A binder for this site had to satisfy two kinds of chemistry at once. Greasy side chains on the target's strands and helices lay close to charged and polar groups, and covering a polar group costs energy unless something replaces the water it loses. The target was a nitroreductase domain-containing protein from Stenotrophomonas, possibly just one domain of it, and the binder was a helical miniprotein of 63 residues. Every structure and change in binding described here came from computer prediction, not from laboratory measurement.

Target sequence: MHALSTLLWHTVCCQRTAESPMGFSLQQRPVPSAGAIHPVHLLVQLPLEGGQWARYNSMTHALDVLGHASTVLHGLCEEAGQVIRTEPGSLLLFVAEPAMTAAKYENPCSLVWRDAGVMQGALAIAAEALELNYCLLGITGDPWVGRLSEQCHLVGVGLAALGARP

Starting binder: MSEDEIEKELKRLLKKNNKSFSEVVKIVHGGEEKKYEDDPEIREIVKLYKELMKRIFGYDDYN

Here is the predicted structure of the unmutated complex.
Amino acid sequence: MHALSTLLWHTVCCQRTAESPMGFSLQQRPVPSAGAIHPVHLLVQLPLEGGQWARYNSMTHALDVLGHASTVLHGLCEEAGQVIRTEPGSLLLFVAEPAMTAAKYENPCSLVWRDAGVMQGALAIAAEALELNYCLLGITGDPWVGRLSEQCHLVGVGLAALGARP
Amino acid sequence: MSEDEIEKELKRLLKKNNKSFSEVVKIVHGGEEKKYEDDPEIREIVKLYKELMKRIFGYDDYN
């Protein structure tokens, strides 16, 4: 838990509001996003039986435990378990809300995936610096992510396993 | 309200007001809420959208 907290603090935590080089206020995070929109939500699977999920809140540096998402994402936990060794670790699920980017940009899809890749890459580098095992899985999170809401289009844009090194 | 009840009511109001879900997201994230401040059904749509996102992702990302 401490290592996870340090990892997230240095990558995705809002450090402060700052003026951009363009002269307007932006939320300052280590990982950038197109237009400072940050459409990729970070969900963390807690090391509890049953695969409880929380969303990382970048503004408060806290995990908000989820009820609905934990129920819907149960099958994802089972799928991930088939690929990962039995030693429990945290899962990091990247869930995009493309409509946020579409509100300001005509071609949101490529910008959203670029945001996801930048976040995932920054986490990999920070994990190595903290001597953590970090592995992007060949699982994007769909179709379970798409089932989180009927009305809101949500896209799984990655799943990573995070664990302590021996 | 259950997640099902939020989804159903949001779907109903969107259809009644001839709005797509994408238009609601634009109202919220594109800074257009003031444009509709005198429309009680659009205000309810925005409220339901924010409640839906809160149930899926938790607190604090929407005002």

The binder's first helix lay along the target's Ser149 to Gln151 loop, its second reached target Ala99 and Met100, and its fourth met the strands. Each variant was built on the reference, meaning the best design so far, and compared with it. The starting binder was the first reference.

With K26V and L52S, predicted binding suffered. Binder Lys26, in the second helix, had only grazed target Ala103, and binder Leu52, in the fourth, had brushed target Ser149, Gln151 and Cys152. The variant could not be placed confidently, and such light contacts did not explain the loss.

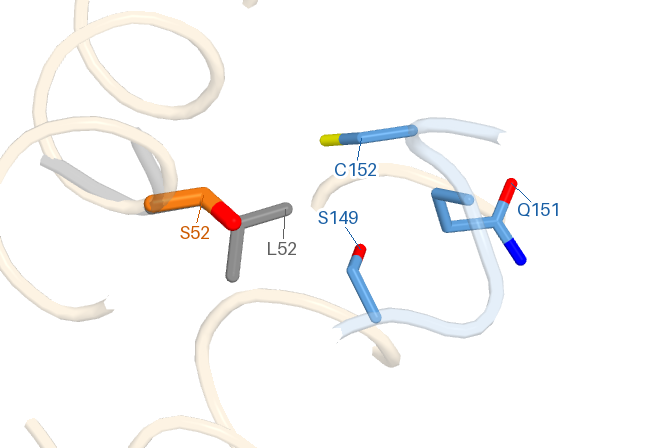
L52S beside target Ser149, Gln151 and Cys152, with the old side chain in gray, the new one in orange and target residues in blue. Here and below, any dashes link polar atoms that lie close in one sampled model; a bond that most other predictions lack is treated as absent in the text.

When V25I was introduced, the model gave looser binding. Binder Val25, in the second helix, had rested against target Ala99. Isoleucine adds just one carbon, yet the pose became uncertain, which suggested little spare room against this target helix.

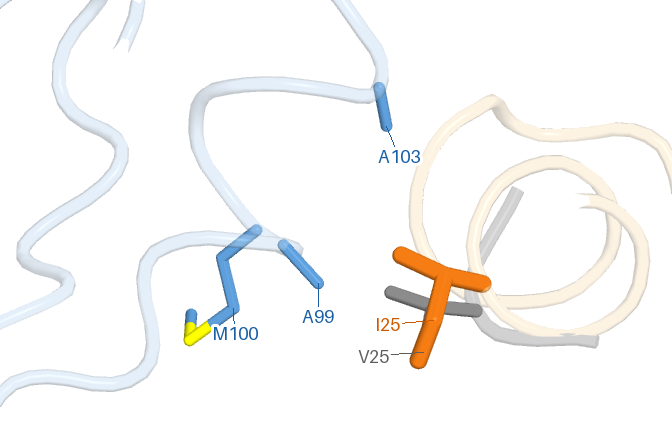
V25I near target Ala99, Met100 and Ala103.

The predicted affinity of the L10V and G58Y variant sank far below the reference, and no reliable pose emerged. Binder Leu10, in the first helix, had leaned on target Gln151, while loop residue Gly58 lay just within reach of target Arg55 and Leu66. Valine may have been too short, or tyrosine too bulky and restrictive for a glycine turn.

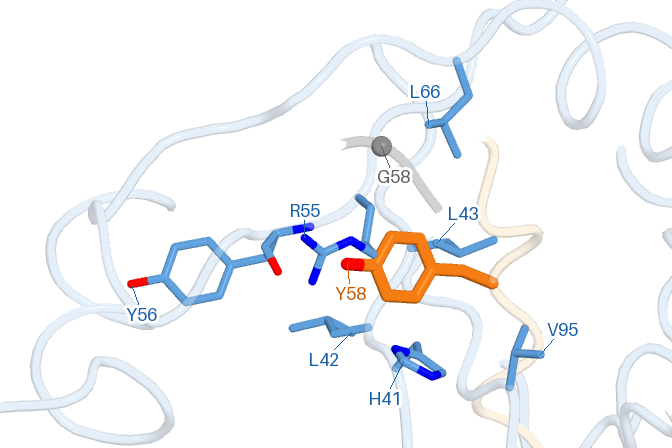
G58Y laid onto the earlier pose, near target His41, Leu43, Arg55 and Leu66.

The verdict on E7Y was strongly destabilizing for modelled binding. Binder Glu7, in the first helix, had hydrogen-bonded to target Ser149 and to the backbone of target Glu150 and Gln151. A carboxylate can accept several hydrogen bonds in a small space. A tyrosine ring probably could not reproduce them, and the variant found no convincing placement.

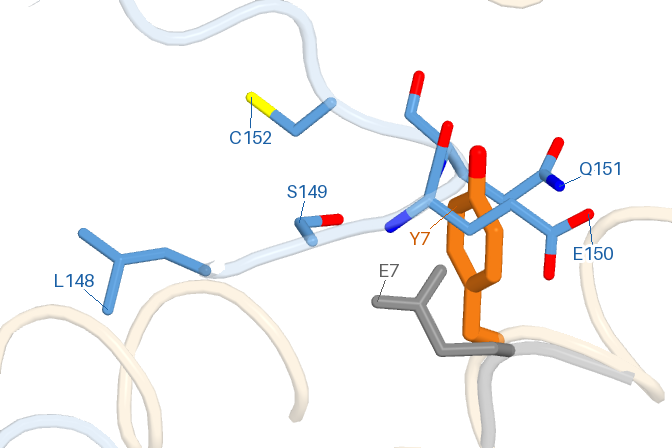
E7Y laid onto the earlier pose, beside target Ser149, Glu150 and Gln151.

R55P seemed to hurt predicted binding badly, leaving the pose in doubt. The binder's Arg55, distinct from the target residue of the same number, had made only glancing contact with target His68. It sat in the fourth helix, however, and proline lacks the amide hydrogen a helix needs, so the edit probably distorted the support for binder Ile56 and Phe57.

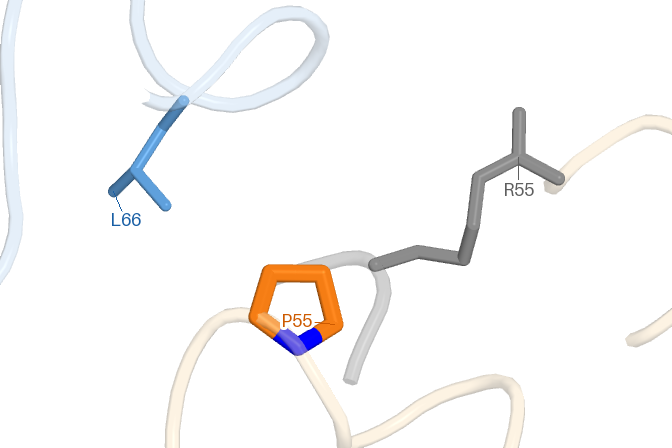
R55P laid onto the earlier pose, near target Leu66.

With F21I and D60L, predicted binding improved greatly. In the binder's second helix, Phe21 had touched target Gln151 and Cys152, whereas Ile21 kept only Cys152. Binder loop residue Asp60 had had no steady partner, but Leu60 lay against target Arg55, whose long side chain offers nonpolar surface as well as charge. Binder Tyr49 also gained packing with target Glu97 and Cys152, and binder Ile56 with target Ser149. The binder may have settled more closely, though neither edit could be credited alone. Both were carried forward in the new reference.

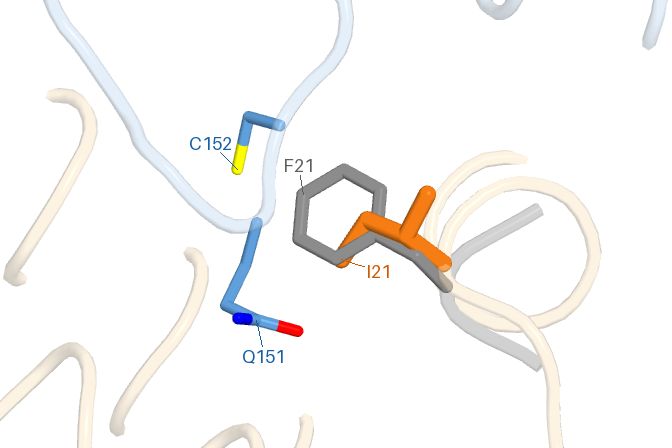
F21I beside target Gln151 and Cys152.

Introducing H29R led to looser binding in the model. Like the histidine before it, Arg29 in the binder's second helix touched target Met100, and it added a salt bridge to target Glu97. Binder Leu52 gained contact with target Cys152, but binder Ile21, Tyr49 and Ile56 lost their packing against target Cys152, Glu97 and Ser149, respectively. The new ion pair apparently did not repay the disturbance.

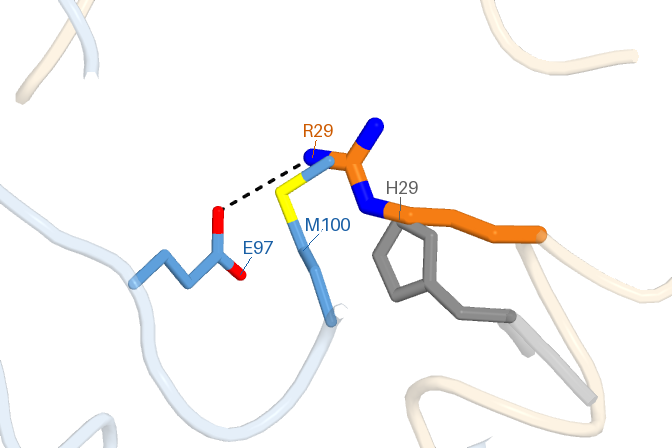
H29R with target Glu97 and Met100.

For Y49V with L52T, computed affinity fell far below the reference. Binder Tyr49, in the fourth helix, had hydrogen-bonded to target Glu97 and pressed against it and Cys152, while binder Leu52 had skimmed target Ser149 and Cys152. Valine has neither tyrosine's reach nor its hydroxyl, a plausible cause, but the pose was unreliable and the threonine may have contributed.

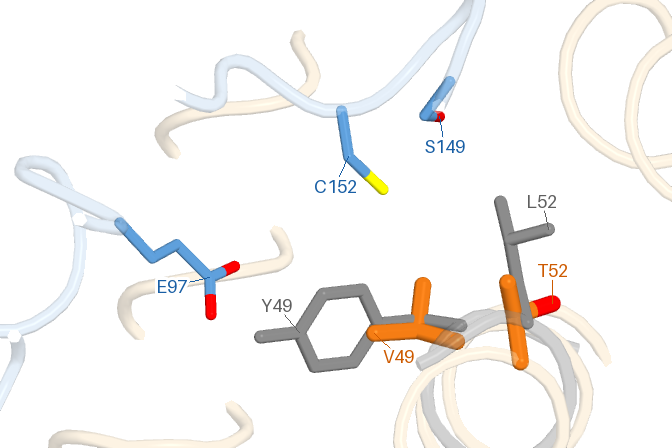
Y49V and L52T laid onto the earlier pose, near target Glu97, Ser149 and Cys152.

K26E with L52F was judged strongly destabilizing for predicted binding, and no trustworthy pose remained. In this reference binder Lys26 rested on target Ala103, and glutamate shortened it and reversed its charge. Phenylalanine added bulk near target Ser149 and Cys152. Smaller and larger replacements for binder Leu52 had now both lost, but always alongside another edit.

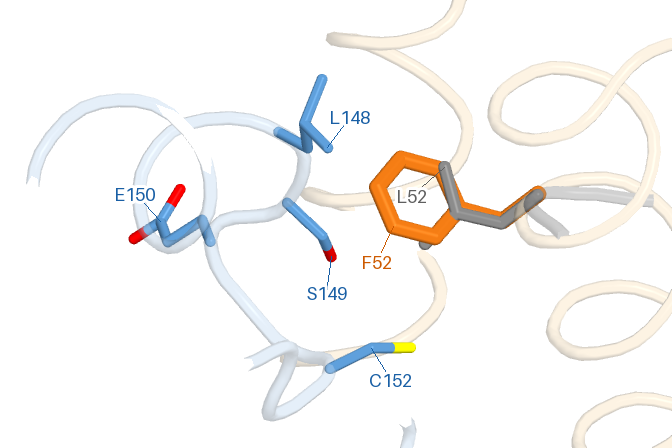
L52F laid onto the earlier pose, near target Leu148, Ser149 and Cys152.

E7Q with F57A appeared to do great harm to modelled binding, and the placement became uncertain. Binder Phe57, in the fourth helix, had nestled among target His41, Leu43, Arg55, Val95 and Leu154, with a backbone hydrogen bond to that arginine. Alanine would leave this largely nonpolar pocket mostly empty. Glutamine also traded one of binder Glu7's acceptor oxygens for a donor group, so either edit could have been responsible.

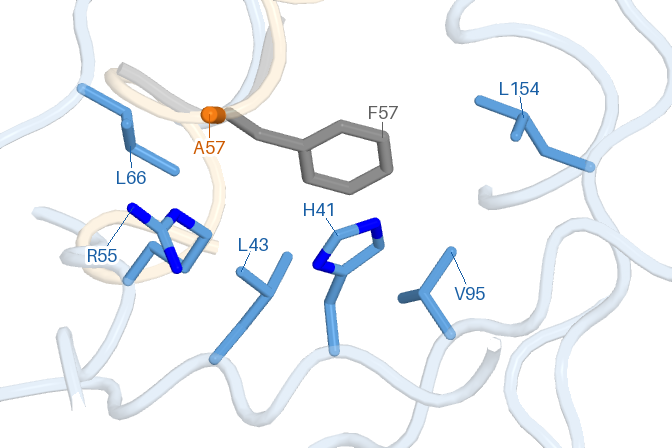
F57A laid onto the earlier pose, among target His41, Leu43, Arg55, Val95 and Leu154.

In the case of L10M and I56V, predicted binding suffered severely. Binder Met10 retained leucine's contact with target Gln151. Binder Ile56 had spanned target Leu148, Ser149 and Leu154, but valine reached only Leu148. New contacts from binder Ile21 to target His153 and binder Leu52 to target Cys152 did not compensate. The lost reach at position 56 was the likelier cause, though it was not tested alone.

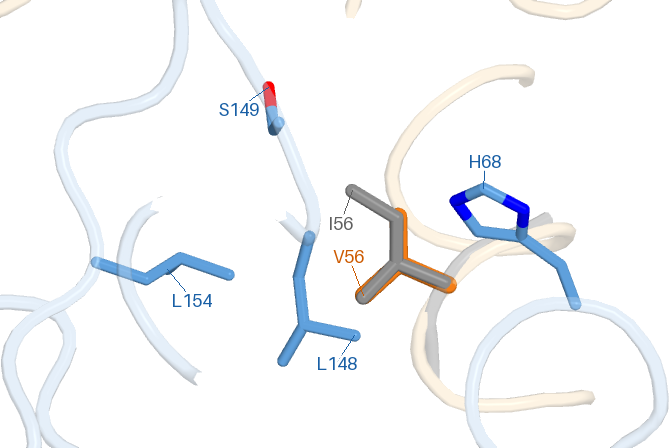
I56V near target Leu148, Ser149 and Leu154.

Once E7L was introduced, the model showed much looser binding and no dependable pose. Leucine is roughly the size of glutamate but cannot hydrogen-bond through its side chain. It would probably cover the polar groups of target Ser149 to Gln151 without satisfying them.

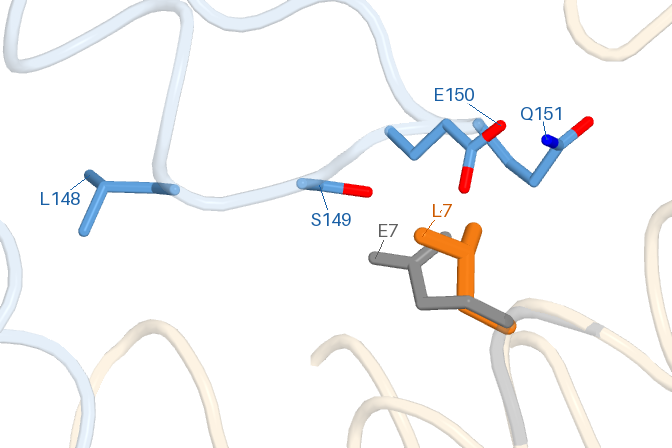
E7L laid onto the earlier pose, beside target Ser149, Glu150 and Gln151.

The G30Q and F57H variant's expected affinity dropped well below the reference, without a settled pose. Binder Gly30, in the second helix, had just reached target Ala103, where glutamine might be crowded. Histidine kept a ring at binder position 57, but a smaller, more polar one that seemed less suited to target Leu43, Val95 and Leu154.

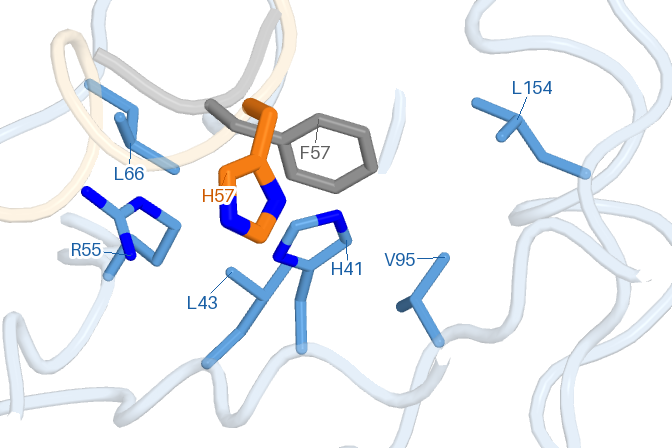
F57H laid onto the earlier pose, among target His41, Leu43, Arg55, Val95 and Leu154.

E7A with L60H came out as strongly destabilizing in the prediction. Alanine removed the group that had hydrogen-bonded to the target's Ser149 loop, and histidine put a polar ring where binder Leu60 had covered target Arg55. With no credible pose, the two effects could not be separated.

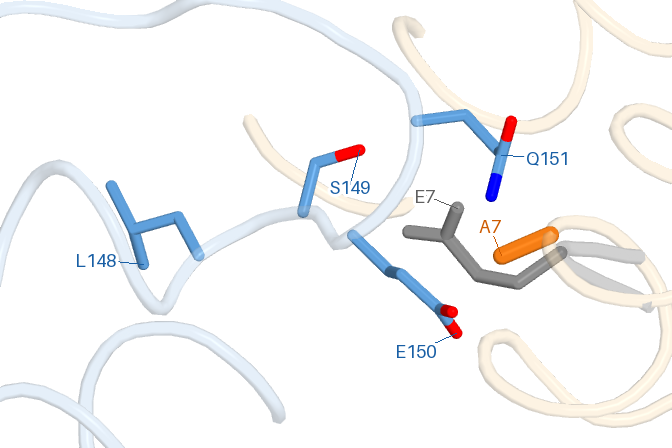
E7A laid onto the earlier pose, beside target Ser149, Glu150 and Gln151.

K11Y with S22F seemed very damaging to computed binding, and the model could not seat the variant reliably. Binder Lys11, in the first helix, had formed a salt bridge with target Glu150 and touched Gln151. Tyrosine gave up that charge, while phenylalanine may have crowded target Ala99, which Ser22 in the binder's second helix had only grazed.

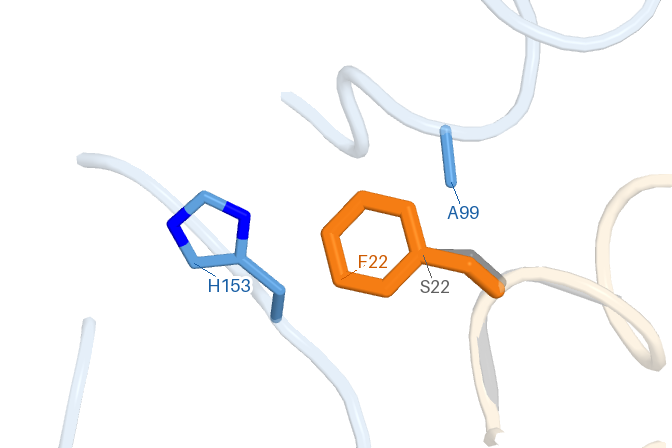
S22F laid onto the earlier pose, near target Ala99 and His153.

As for E7M, predicted binding suffered heavily and the pose was again uncertain. Methionine is flexible and unbranched like glutamate, but a poor hydrogen-bond acceptor. Together with the tyrosine and leucine results, this suggested that the target's Ser149 loop needed the carboxylate's hydrogen bonds more than a space filler.

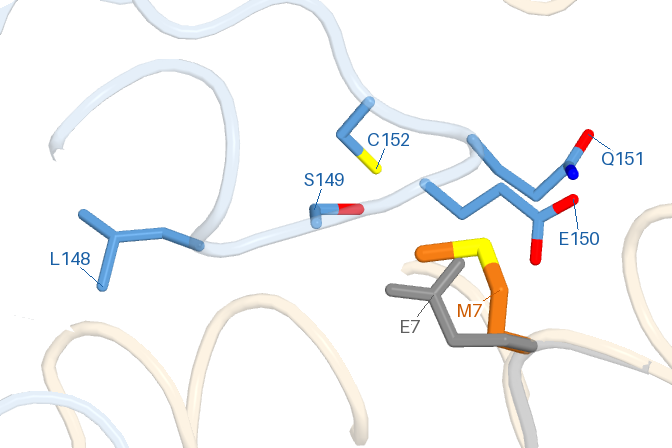
E7M laid onto the earlier pose, beside target Ser149, Glu150 and Gln151.

Introducing E3L gave tighter predicted binding. Binder Glu3, early in the first helix, had lain against target His68 without a hydrogen bond or salt bridge, and leucine kept the same partner. The contacts alone did not explain the gain, though a nonpolar side chain may be cheaper to bury against the ring. The edit was kept, and this variant became the reference.

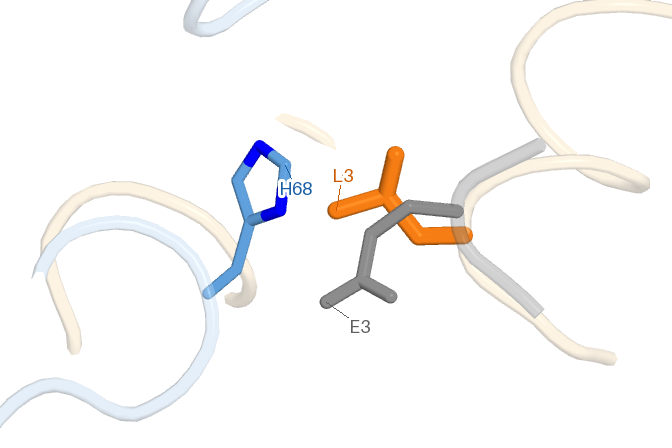
E3L beside target His68.

With I56Y and Y59H, modelled affinity sank far below the reference, and no clear pose survived. Tyrosine may have been too large for the space binder Ile56 filled among target Leu148, Ser149 and Leu154. Binder loop residue Tyr59 had hydrogen-bonded to target Arg55 through its backbone, which histidine could in principle also do, but an effect on the loop's shape remained possible.

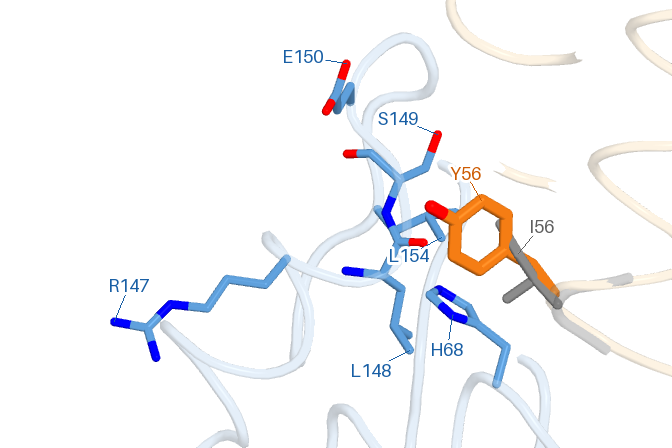
I56Y laid onto the earlier pose, near target Leu148, Ser149 and Leu154.

The best design overall carried E3L, F21I and D60L. It had a confidently modelled interface and was predicted to bind far better than the starting binder.

Final binder: MSLDEIEKELKRLLKKNNKSISEVVKIVHGGEEKKYEDDPEIREIVKLYKELMKRIFGYLDYN

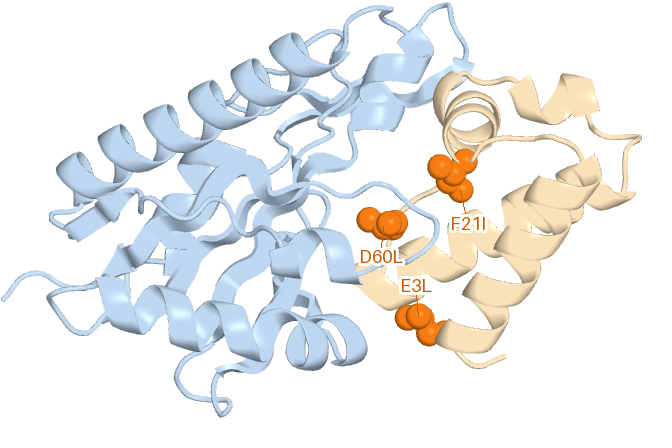
The final complex, with the target in pale blue, the binder in pale orange and the side chains that differ from the start as orange spheres.

Taken together, the predictions favored glutamate at binder position 7, hydrogen-bonded to the target's Ser149 to Gln151 loop. They also favored phenylalanine at 57 in the pocket around target Leu43 and Val95, isoleucine at 56 against target Leu148 and Leu154, and tyrosine at 49 reaching target Glu97, although those three were only changed alongside other edits. Around this core they preferred leucine at 3 against target His68, valine at 25 and histidine at 29 against target Ala99 and Met100, and, as a pair, isoleucine at 21 by target Cys152 and leucine at 60 over target Arg55. They argued against nonpolar or aromatic replacements at 7, extra bulk at 25, proline in the fourth helix, and a salt bridge gained at the expense of neighboring packing.